Engineer: The target is a DUF1963 domain-containing protein from Bradyrhizobium, possibly just one domain of it: MTPLMERLLERLQTGWRPKADEIDMRFPQRAMARWEFWPSRHASRPHMLIAGWPVDDDGAWPQFTEQVLWIDEDLEWALCEDGFWWL

The starting binder is a nanobody: QVQLVETGGGLVQPGGSLKLSCAASGSISSFRRMGWYRQAPGKQRELVATMYGSGSTYSEDSVKGRFTISRDNAKNTVYLQMNSLKPEDTAVYYCNALTKTRPLKSYWGQGTQVTVSS

The two are predicted to dock like this:
């Protein structure tokens, strides 16, 4: 996890909730066109992923994020171990 | 469906300037963001600059201080002012917009060539 992601998580844990223009623009600005939550079934460490198609992806199969670290309360974005995603 | 049309590309000498325009067929206030990407031959497309619906902007370090993104909401147009151009800025420049509403959708323009050469 990068220092930028750590700072975002620390602020979110204080109860701060960003507007769209308050998201640090240095995050890779990825977005999912269609998606769903996907529970990982690891025996020792269950966690949540997001499965879906990134925008501009015409592939036949959905892609998976890494572990979800934080979900926006309005489901407009997610912070995952692989970075930030607009939803 | 939204259409994006880039104009303003061309051939320019190093140190010169160009202003790119991206006209949208619909209201640009409906997008989460609009921005400029570029692709040089044999390289991957890369982000250059982005503007959010609020007016907040971002530029990559390689162009910061030289390129400025702006908009005219009445004309539904986003601009990229490029100053102090260098040969490494040579690329096809693409306009991109991301919708606010789900499912999220991305639109691309056709691209405009910028060539910086003596």
């Amino acid at each position: 996890m990068t220092p930028l992601m750590e700072r975002l998580l620390e602020r979110l844990q204080t109860g701060w909730r960003p507007k769209a223009d308050e998201i640090d623009m240095r995050f890779p600005q990825r977005a999912m066109a269609r998606w769903e939550f996907w529970p990982s079934r690891h025996a020792s460490r269950p966690h949540m992923l997001i499965a879906g198609w990134p925008v501009d992806d015409d592939g036949a199969w959905p892609q998976f994020t890494e572990q979800v670290l934080w979900i926006d309360e309005d489901l407009e974005w997610a912070l995952c171990e692989d970075g930030f995603w607009w939803l | 469906q939204v259409q994006l049309v880039e104009t303003g590309g061309g051939l320019v000498q190093p140190g010169g300037s160009l202003k790119l325009s991206c006209a949208a067929s619909g209201s640009i206030s409906s997008f989460r963001r609009m921005g400029w990407y570029r692709q040089a031959p044999g390289k991957q497309r890369e982000l250059v600059a982005t503007m959010y619906g609020s007016g907040s902007t971002y530029s990559e370090d390689s162009v910061k201080g030289r390129f400025t993104i702006s908009r005219d909401n009445a004309k539904n147009t986003v601009y990229l002012q490029m100053n102090s151009l260098k040969p490494e800025d040579t690329a096809v420049y693409y306009c991109n917009a991301l919708t606010k509403t789900r499912p999220l959708k991305s639109y691309w323009g056709q691209g405009t060539q910028v060539t910086v050469s003596s």

Where does it sit?

Analyst: On a patch where the target's Met25, Val55, Trp86 and Leu87 offer nonpolar surface, alongside acidic Asp21, Asp56 and Glu76. All three binder CDRs take part, as does framework Trp108. Numbering runs sequentially along each chain, with no antibody scheme. Every structure and binding effect here is predicted, not measured.

Engineer: Does p.Arg32Met with p.Gly53Ser confer improved predicted recognition of the target?

Analyst: Yes, predicted recognition improves. In CDR1, methionine gives up arginine's salt bridge to target Glu76, but keeps target Trp86 and adds Ala20. Ser53 in CDR2, like the glycine, makes no steady contact. Binder Arg33 gains a salt bridge to target Asp24, which may offset the lost one. Neither change can be credited alone, and both enter the parent sequence, our best design so far.

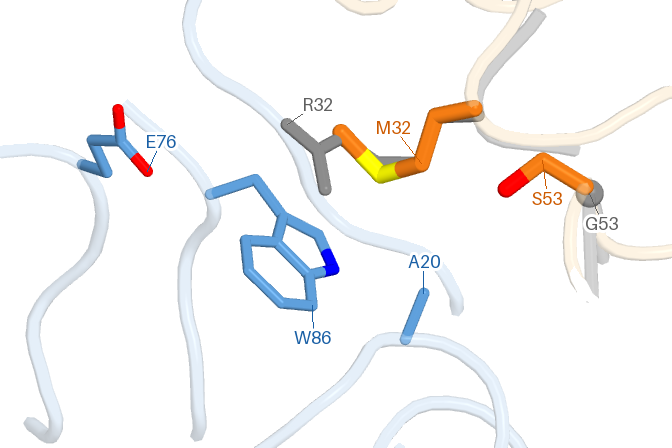
The p.Arg32Met and p.Gly53Ser mutant near target Ala20, Glu76 and Trp86, with old side chains gray, new ones orange and target residues blue. Only one of the repeated predictions is pictured each time, with dashes for its possible hydrogen bonds; the description keeps to bonds found in a majority of the models.

Engineer: Tell me whether p.Ser56Tyr, p.Arg102Asn and p.Leu104Ile affect how the binder is predicted to bind.

Analyst: They seem to: predicted binding weakens sharply, and no reliable pose emerges. In the parent, CDR2's Ser56 hydrogen-bonds to target Asp21. In CDR3, Arg102 bonds to the backbone of target Glu76 and Leu87, while Leu104 lies against Trp86 and Leu87. Asparagine may lack the reach, and isoleucine branches differently. The parent stays.

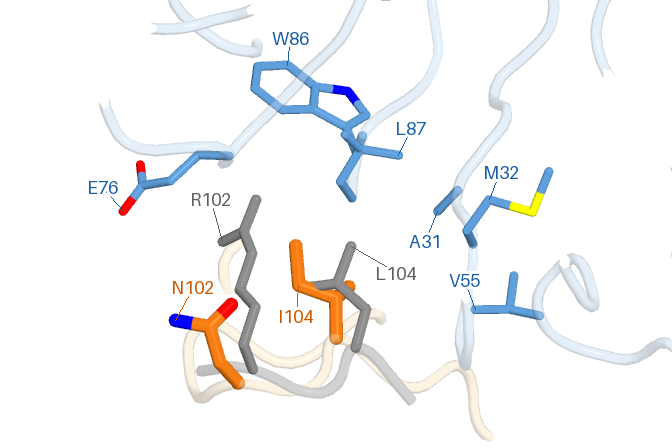
The p.Leu104Ile and p.Arg102Asn changes overlaid on the parent's pose, near target Glu76, Trp86 and Leu87.

Engineer: Are p.Asn96Tyr and p.Ser106Tyr expected to increase affinity?

Analyst: No; a large decrease is expected, and the model cannot place this mutant with confidence. In the parent's CDR3, Asn96 only grazes target Asp56, while Ser106 hydrogen-bonds to it and rests on target Val55. Two aromatic rings may crowd a spot that suits small polar groups.

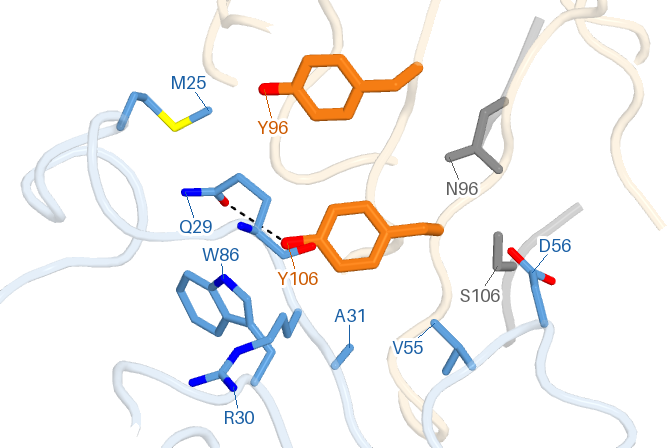
The p.Ser106Tyr and p.Asn96Tyr changes near target Val55 and Asp56.

Engineer: Could you advise me whether p.Met32Tyr, p.Arg33Tyr and p.Leu104Trp weaken or strengthen the predicted grip?

Analyst: They weaken it greatly in the prediction, leaving the docking uncertain. Binder Met32 and Leu104 both touch target Trp86 in the parent, so larger rings might compete for room there. Tyrosine at 33 also cannot form arginine's salt bridge to target Asp24.

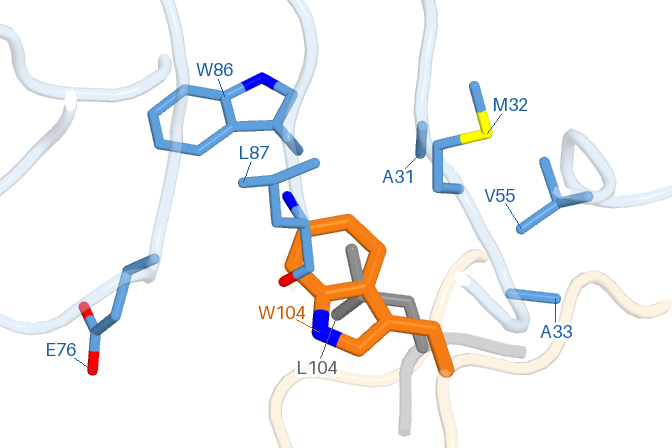
The p.Leu104Trp change overlaid on the parent's pose, near target Trp86 and Leu87.

Engineer: Is predicted binding better after p.Tyr52Phe, p.Tyr58Leu and p.Ser106Arg, or not?

Analyst: Not. It's predicted to be far worse, with no dependable arrangement. Phenylalanine lacks the hydroxyl available to binder Tyr52, which hydrogen-bonds to target Gln29. Leucine replaces a CDR2 ring lying on target Met25. Arginine at 106 might seem suited to target Asp56, but it is much longer than the serine already bonded there.

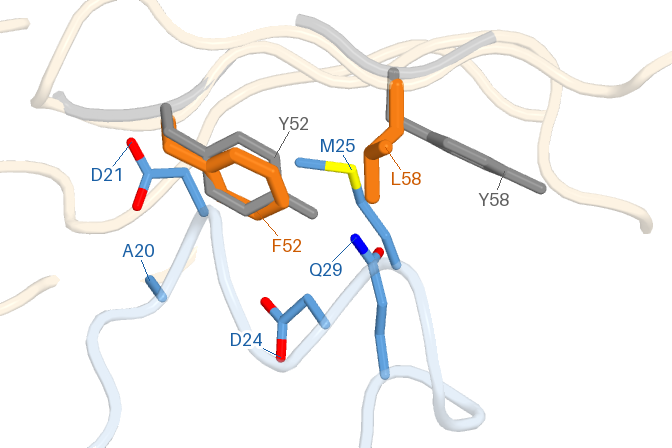
The p.Tyr52Phe and p.Tyr58Leu changes overlaid on the parent's pose, near target Asp21, Met25 and Gln29.

Engineer: I'd welcome your opinion on whether p.Thr50Ala and p.Tyr52His push predicted affinity up or down.

Analyst: Down, by the prediction. Both original CDR2 residues hydrogen-bond to target Gln29, and neither replacement does. Ala50 just brushes target Met25, while His52 keeps the packing on target Ala20, Asp21 and Asp24 and adds Met25. That extra packing apparently does not repay the lost bonds, so the parent stands.

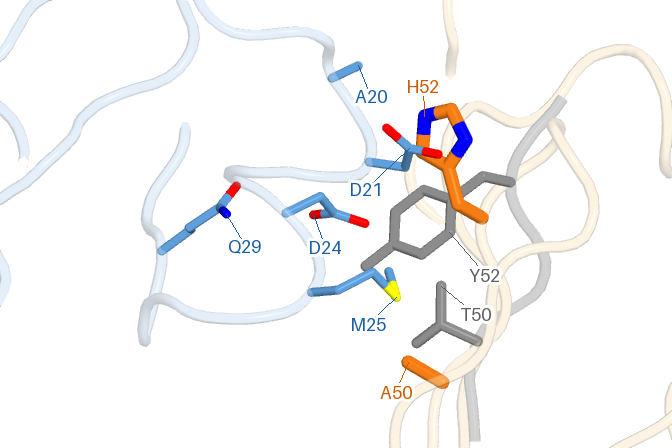
The p.Tyr52His and p.Thr50Ala changes near target Asp21, Met25 and Gln29.

Engineer: Do p.Arg33Lys and p.Arg102Ile confer improved predicted recognition?

Analyst: No, predicted recognition worsens greatly, and the pose is unresolved. Lysine keeps the charge that pairs with target Asp24, though in a different shape. Isoleucine's side chain cannot donate hydrogen bonds to the backbone of target Glu76 and Leu87. That looks like the harsher change, but they aren't separated here.

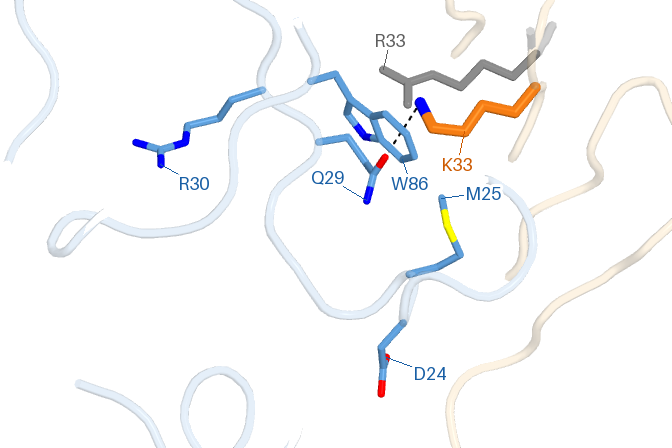
The p.Arg33Lys change near target Asp24, Met25 and Gln29.

Engineer: Tell me whether p.Arg33Tyr, p.Ser56Arg and p.Tyr58Arg affect predicted binding.

Analyst: They seem to: predicted binding weakens severely, with no trustworthy complex. The mutant removes the charge facing target Asp24, the small hydroxyl bonded to target Asp21 and the ring on target Met25. Acidic neighbors evidently don't guarantee that added arginines will fit.

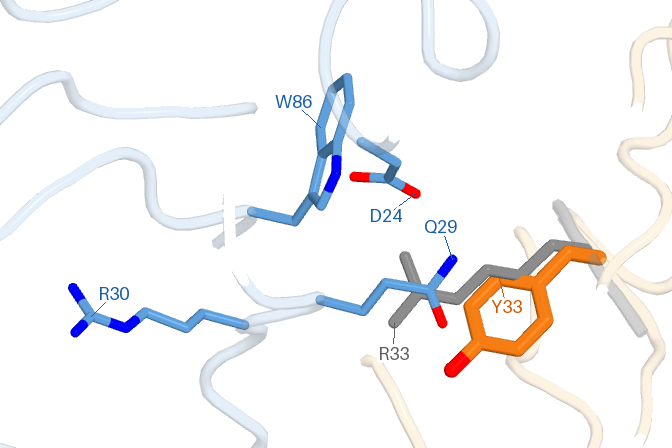
The p.Arg33Tyr change overlaid on the parent's pose, near target Asp24, Gln29 and Trp86.

Engineer: Are p.Tyr52Asp, p.Leu98Val and p.Ser106Asp expected to increase affinity?

Analyst: No; a steep decrease is expected, and the binder's placement is unclear. In the parent, position 52 faces target Asp21 and Asp24, and 106 faces target Asp56, so both new aspartates probably meet repulsion. Valine also shortens the CDR3 side chain that reaches target Ala31 and Val55.

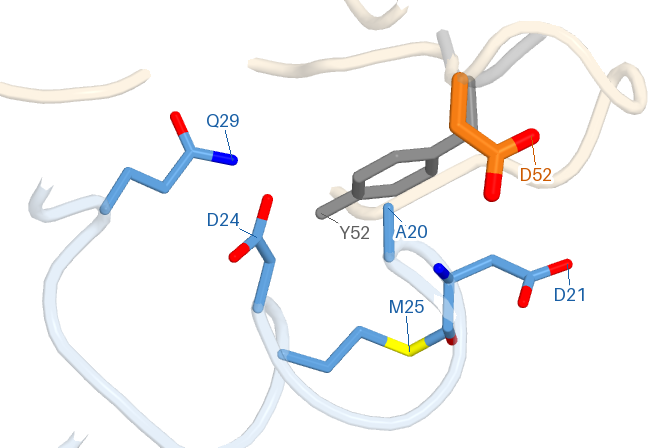
The p.Tyr52Asp change overlaid on the parent's pose, near target Asp21, Asp24 and Gln29.

Engineer: Could you advise me whether p.Met32Arg, p.Arg33Ile and p.Thr99Ser weaken or strengthen the predicted grip?

Analyst: They strengthen it greatly in the prediction. Binder Arg32 recovers its salt bridge to target Glu76 and still touches Trp86. Ile33 gives up the bridge to target Asp24 and packs on Met25 and Gln29, suggesting that a nonpolar side chain suits this spot. Position 99 in CDR3 has no steady contact either way. Binder Tyr52 now lies on target Met25 and Trp86 and hydrogen-bonds to the Ile23 backbone, though binder Ser56 loses its bond to target Asp21. The three changes share the credit, and this becomes the parent sequence.

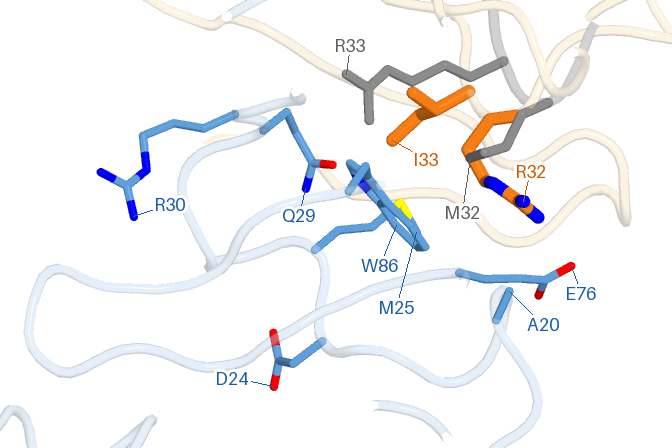
The p.Arg33Ile and p.Met32Arg changes near target Met25, Gln29, Glu76 and Trp86.

Engineer: Is predicted binding better after p.Tyr58Arg and p.Leu98Arg, or not?

Analyst: Not. The prediction is far worse and settles on no clear pose. Binder Tyr58 lies on target Met25 and Arg26, where another positive charge may be repelled. Binder Leu98 meets target Ala31 and Trp86, a nonpolar surface that would poorly compensate a buried charge.

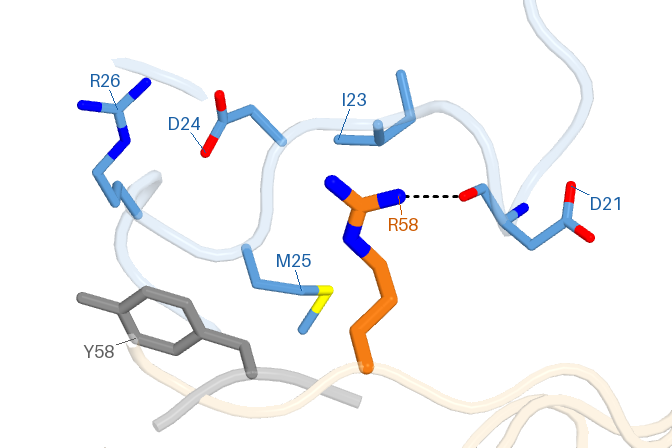
The p.Tyr58Arg change near target Met25 and Arg26.

Engineer: I'd welcome your opinion on whether p.Ile33Leu, p.Ser99Thr and p.Ser106Gly push predicted affinity up or down.

Analyst: Down, the model suggests. Leu33 keeps target Met25 but loses Gln29, and Thr99 still has no steady partner. Gly106 loses the hydrogen bond to target Asp56 and hardly reaches Val55. Binder Tyr52 also leaves target Trp86. These losses seem to outweigh binder Ser56 regaining its bond to target Asp21, and the parent is kept.

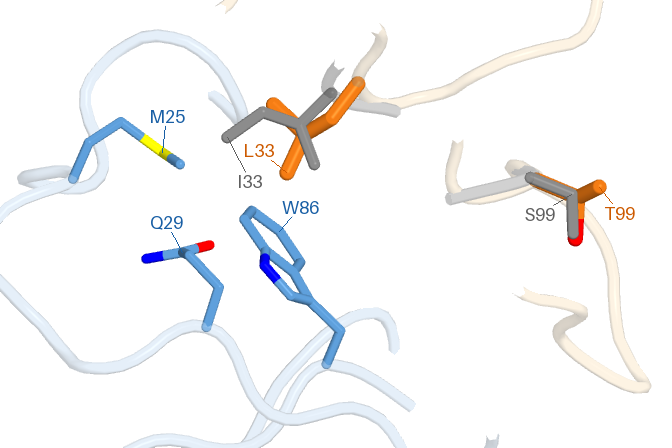
The p.Ile33Leu and p.Ser99Thr mutant near target Met25, Gln29 and Trp86.

Engineer: Do p.Ser56Arg, p.Tyr58Arg and p.Pro103Gln confer improved predicted recognition?

Analyst: No, predicted recognition worsens markedly, without a credible docking. Binder Ser56 and Pro103 make only glancing contacts in the parent, though proline may help shape CDR3. Arginine at 58 again replaces the ring beside target Met25 and Arg26. Every mutant carrying it fares badly, but always alongside other changes.

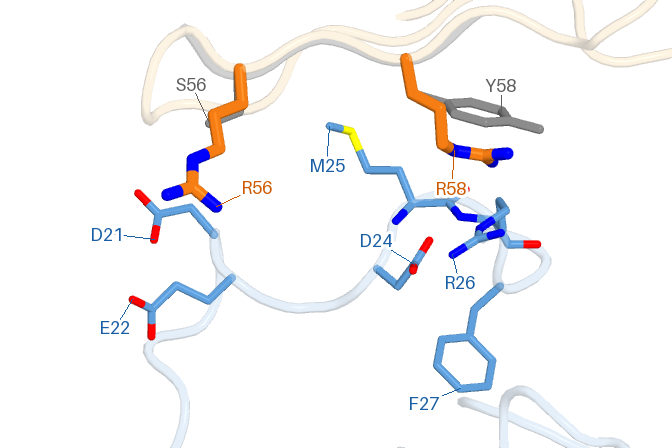
The p.Tyr58Arg and p.Ser56Arg changes overlaid on the parent's pose, near target Asp21, Met25 and Arg26.

Engineer: Tell me whether p.Arg32Leu and p.Arg102Ser affect predicted binding.

Analyst: They seem to: predicted binding weakens drastically, and the pose becomes doubtful. Leucine cannot form the salt bridge to target Glu76, and serine is probably too short for arginine's hydrogen bond to the target Leu75 backbone. An earlier parent tolerates methionine at 32, so the lost bridge may not be the whole explanation.

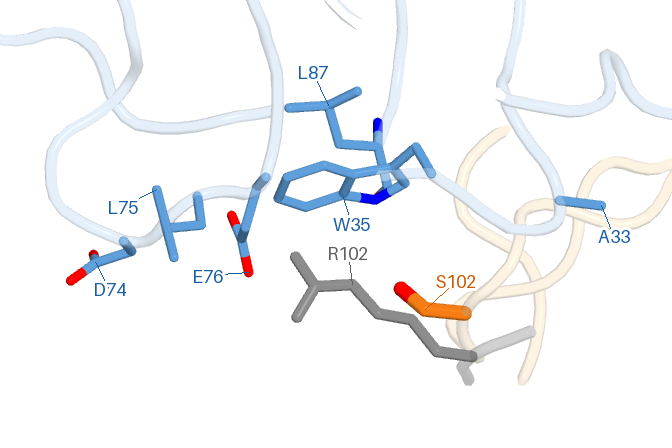
The p.Arg102Ser change overlaid on the parent's pose, near target Asp74, Leu75 and Glu76.

Engineer: Are p.Ser56Arg, p.Leu98Lys and p.Leu104Ile expected to increase affinity?

Analyst: No; a large decrease is expected, with no convincing complex. Arginine adds bulk where binder Ser56 skims target Asp21 and Met25, and lysine brings charge toward target Ala31 and Trp86. Binder Leu104 covers target Trp86 and Leu87 and makes a backbone-to-backbone hydrogen bond with Ala33. Isoleucine, branching closer to the backbone, might disturb that fit.

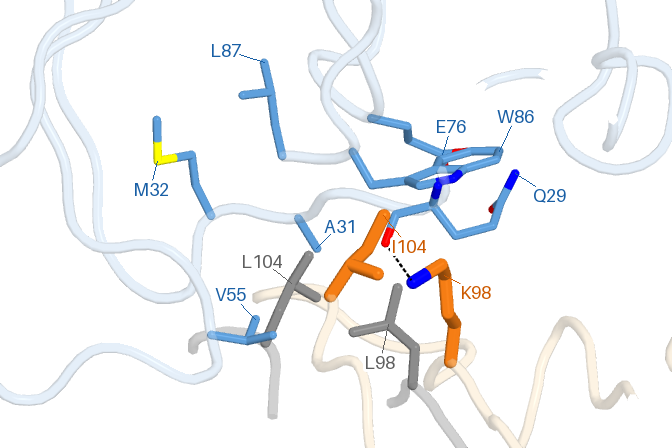
The p.Leu104Ile and p.Leu98Lys changes near target Ala31, Trp86 and Leu87.

Engineer: Could you advise me whether p.Tyr52Phe and p.Tyr58Trp weaken or strengthen the predicted grip?

Analyst: They weaken it in the prediction. Phe52 keeps target Asp21 and Met25 and gains Ala20, but loses Trp86 and the hydrogen bond to the Ile23 backbone. Trp58 keeps target Met25 but loses Arg26. Binder Arg32 also swaps its salt bridge with target Glu76 for a backbone bond. A ring alone seems insufficient at these positions, and the parent remains.

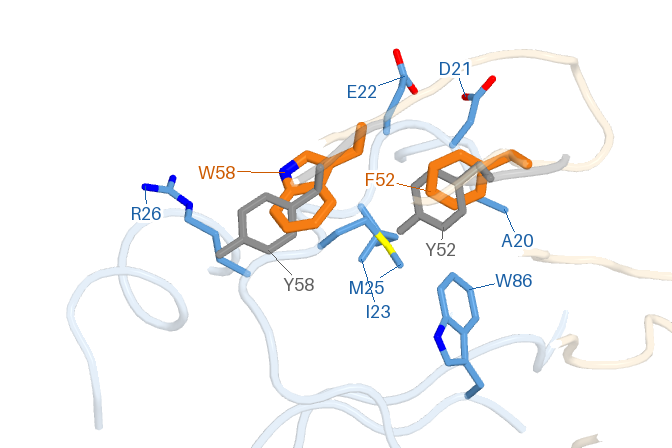
The p.Tyr52Phe and p.Tyr58Trp changes near target Ile23, Met25, Arg26 and Trp86.

Engineer: Is predicted binding better after p.Ile33Phe, p.Arg102Pro and p.Lys105Arg, or not?

Analyst: Not. It's predicted to be worse. Phe33 leaves target Met25 and Gln29 for Trp86, while binder Tyr52 loses Trp86 and binder Arg32 loses its salt bridge. The larger ring may be displacing its neighbors. Pro102 gives up the bond to the target Leu75 backbone, and position 105 in CDR3 only brushes target Val55 either way. None of these changes is kept.

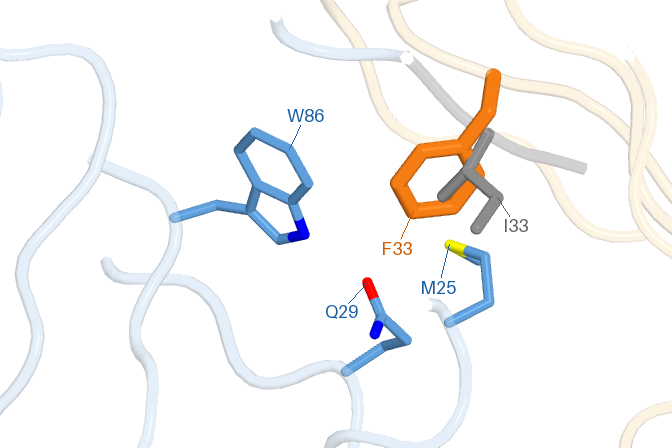
The p.Ile33Phe change near target Met25, Gln29 and Trp86.

Engineer: Which design comes out best overall?

Analyst: The current parent sequence, which differs from the start by p.Arg33Ile, p.Gly53Ser and p.Thr99Ser. It is predicted to bind far better than the start, with moderate confidence in the interface.

Its sequence is: QVQLVETGGGLVQPGGSLKLSCAASGSISSFRIMGWYRQAPGKQRELVATMYSSGSTYSEDSVKGRFTISRDNAKNTVYLQMNSLKPEDTAVYYCNALSKTRPLKSYWGQGTQVTVSS

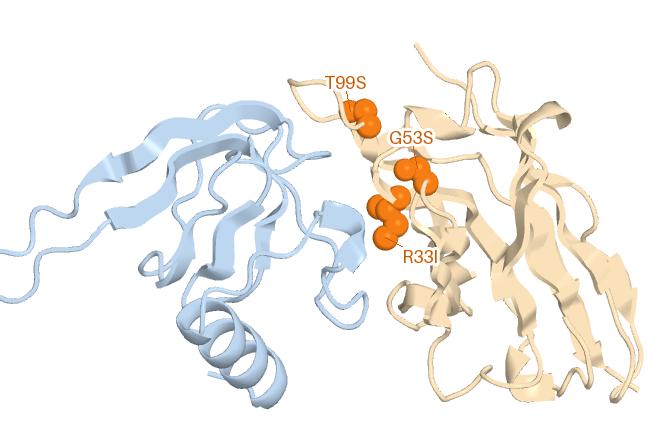
The whole final complex, with the target pale blue, the binder pale orange and side chains that differ from the start as orange spheres.

Engineer: So what does this target want from a binder?

Analyst: The predictions favor nonpolar packing on target Met25 and Trp86, supplied by binder Ile33, Tyr52, Tyr58, Leu98 and Leu104, with the Tyr52 hydroxyl available for hydrogen bonding. Around that, they favor long hydrogen-bond donors at binder 32 and 102, where arginines reach target Glu76 and the Leu75 backbone. Small hydroxyls suit binder 54 and 106, facing target Asp21 and Asp56, and framework Trp108 also bonds to Asp56.

They disfavor charge at binder 58 or 98, acids at 52 or 106, aromatic rings at 33, and bulk at 56 or 106. Every mutant changes several residues at once, so each single-position preference remains an inference.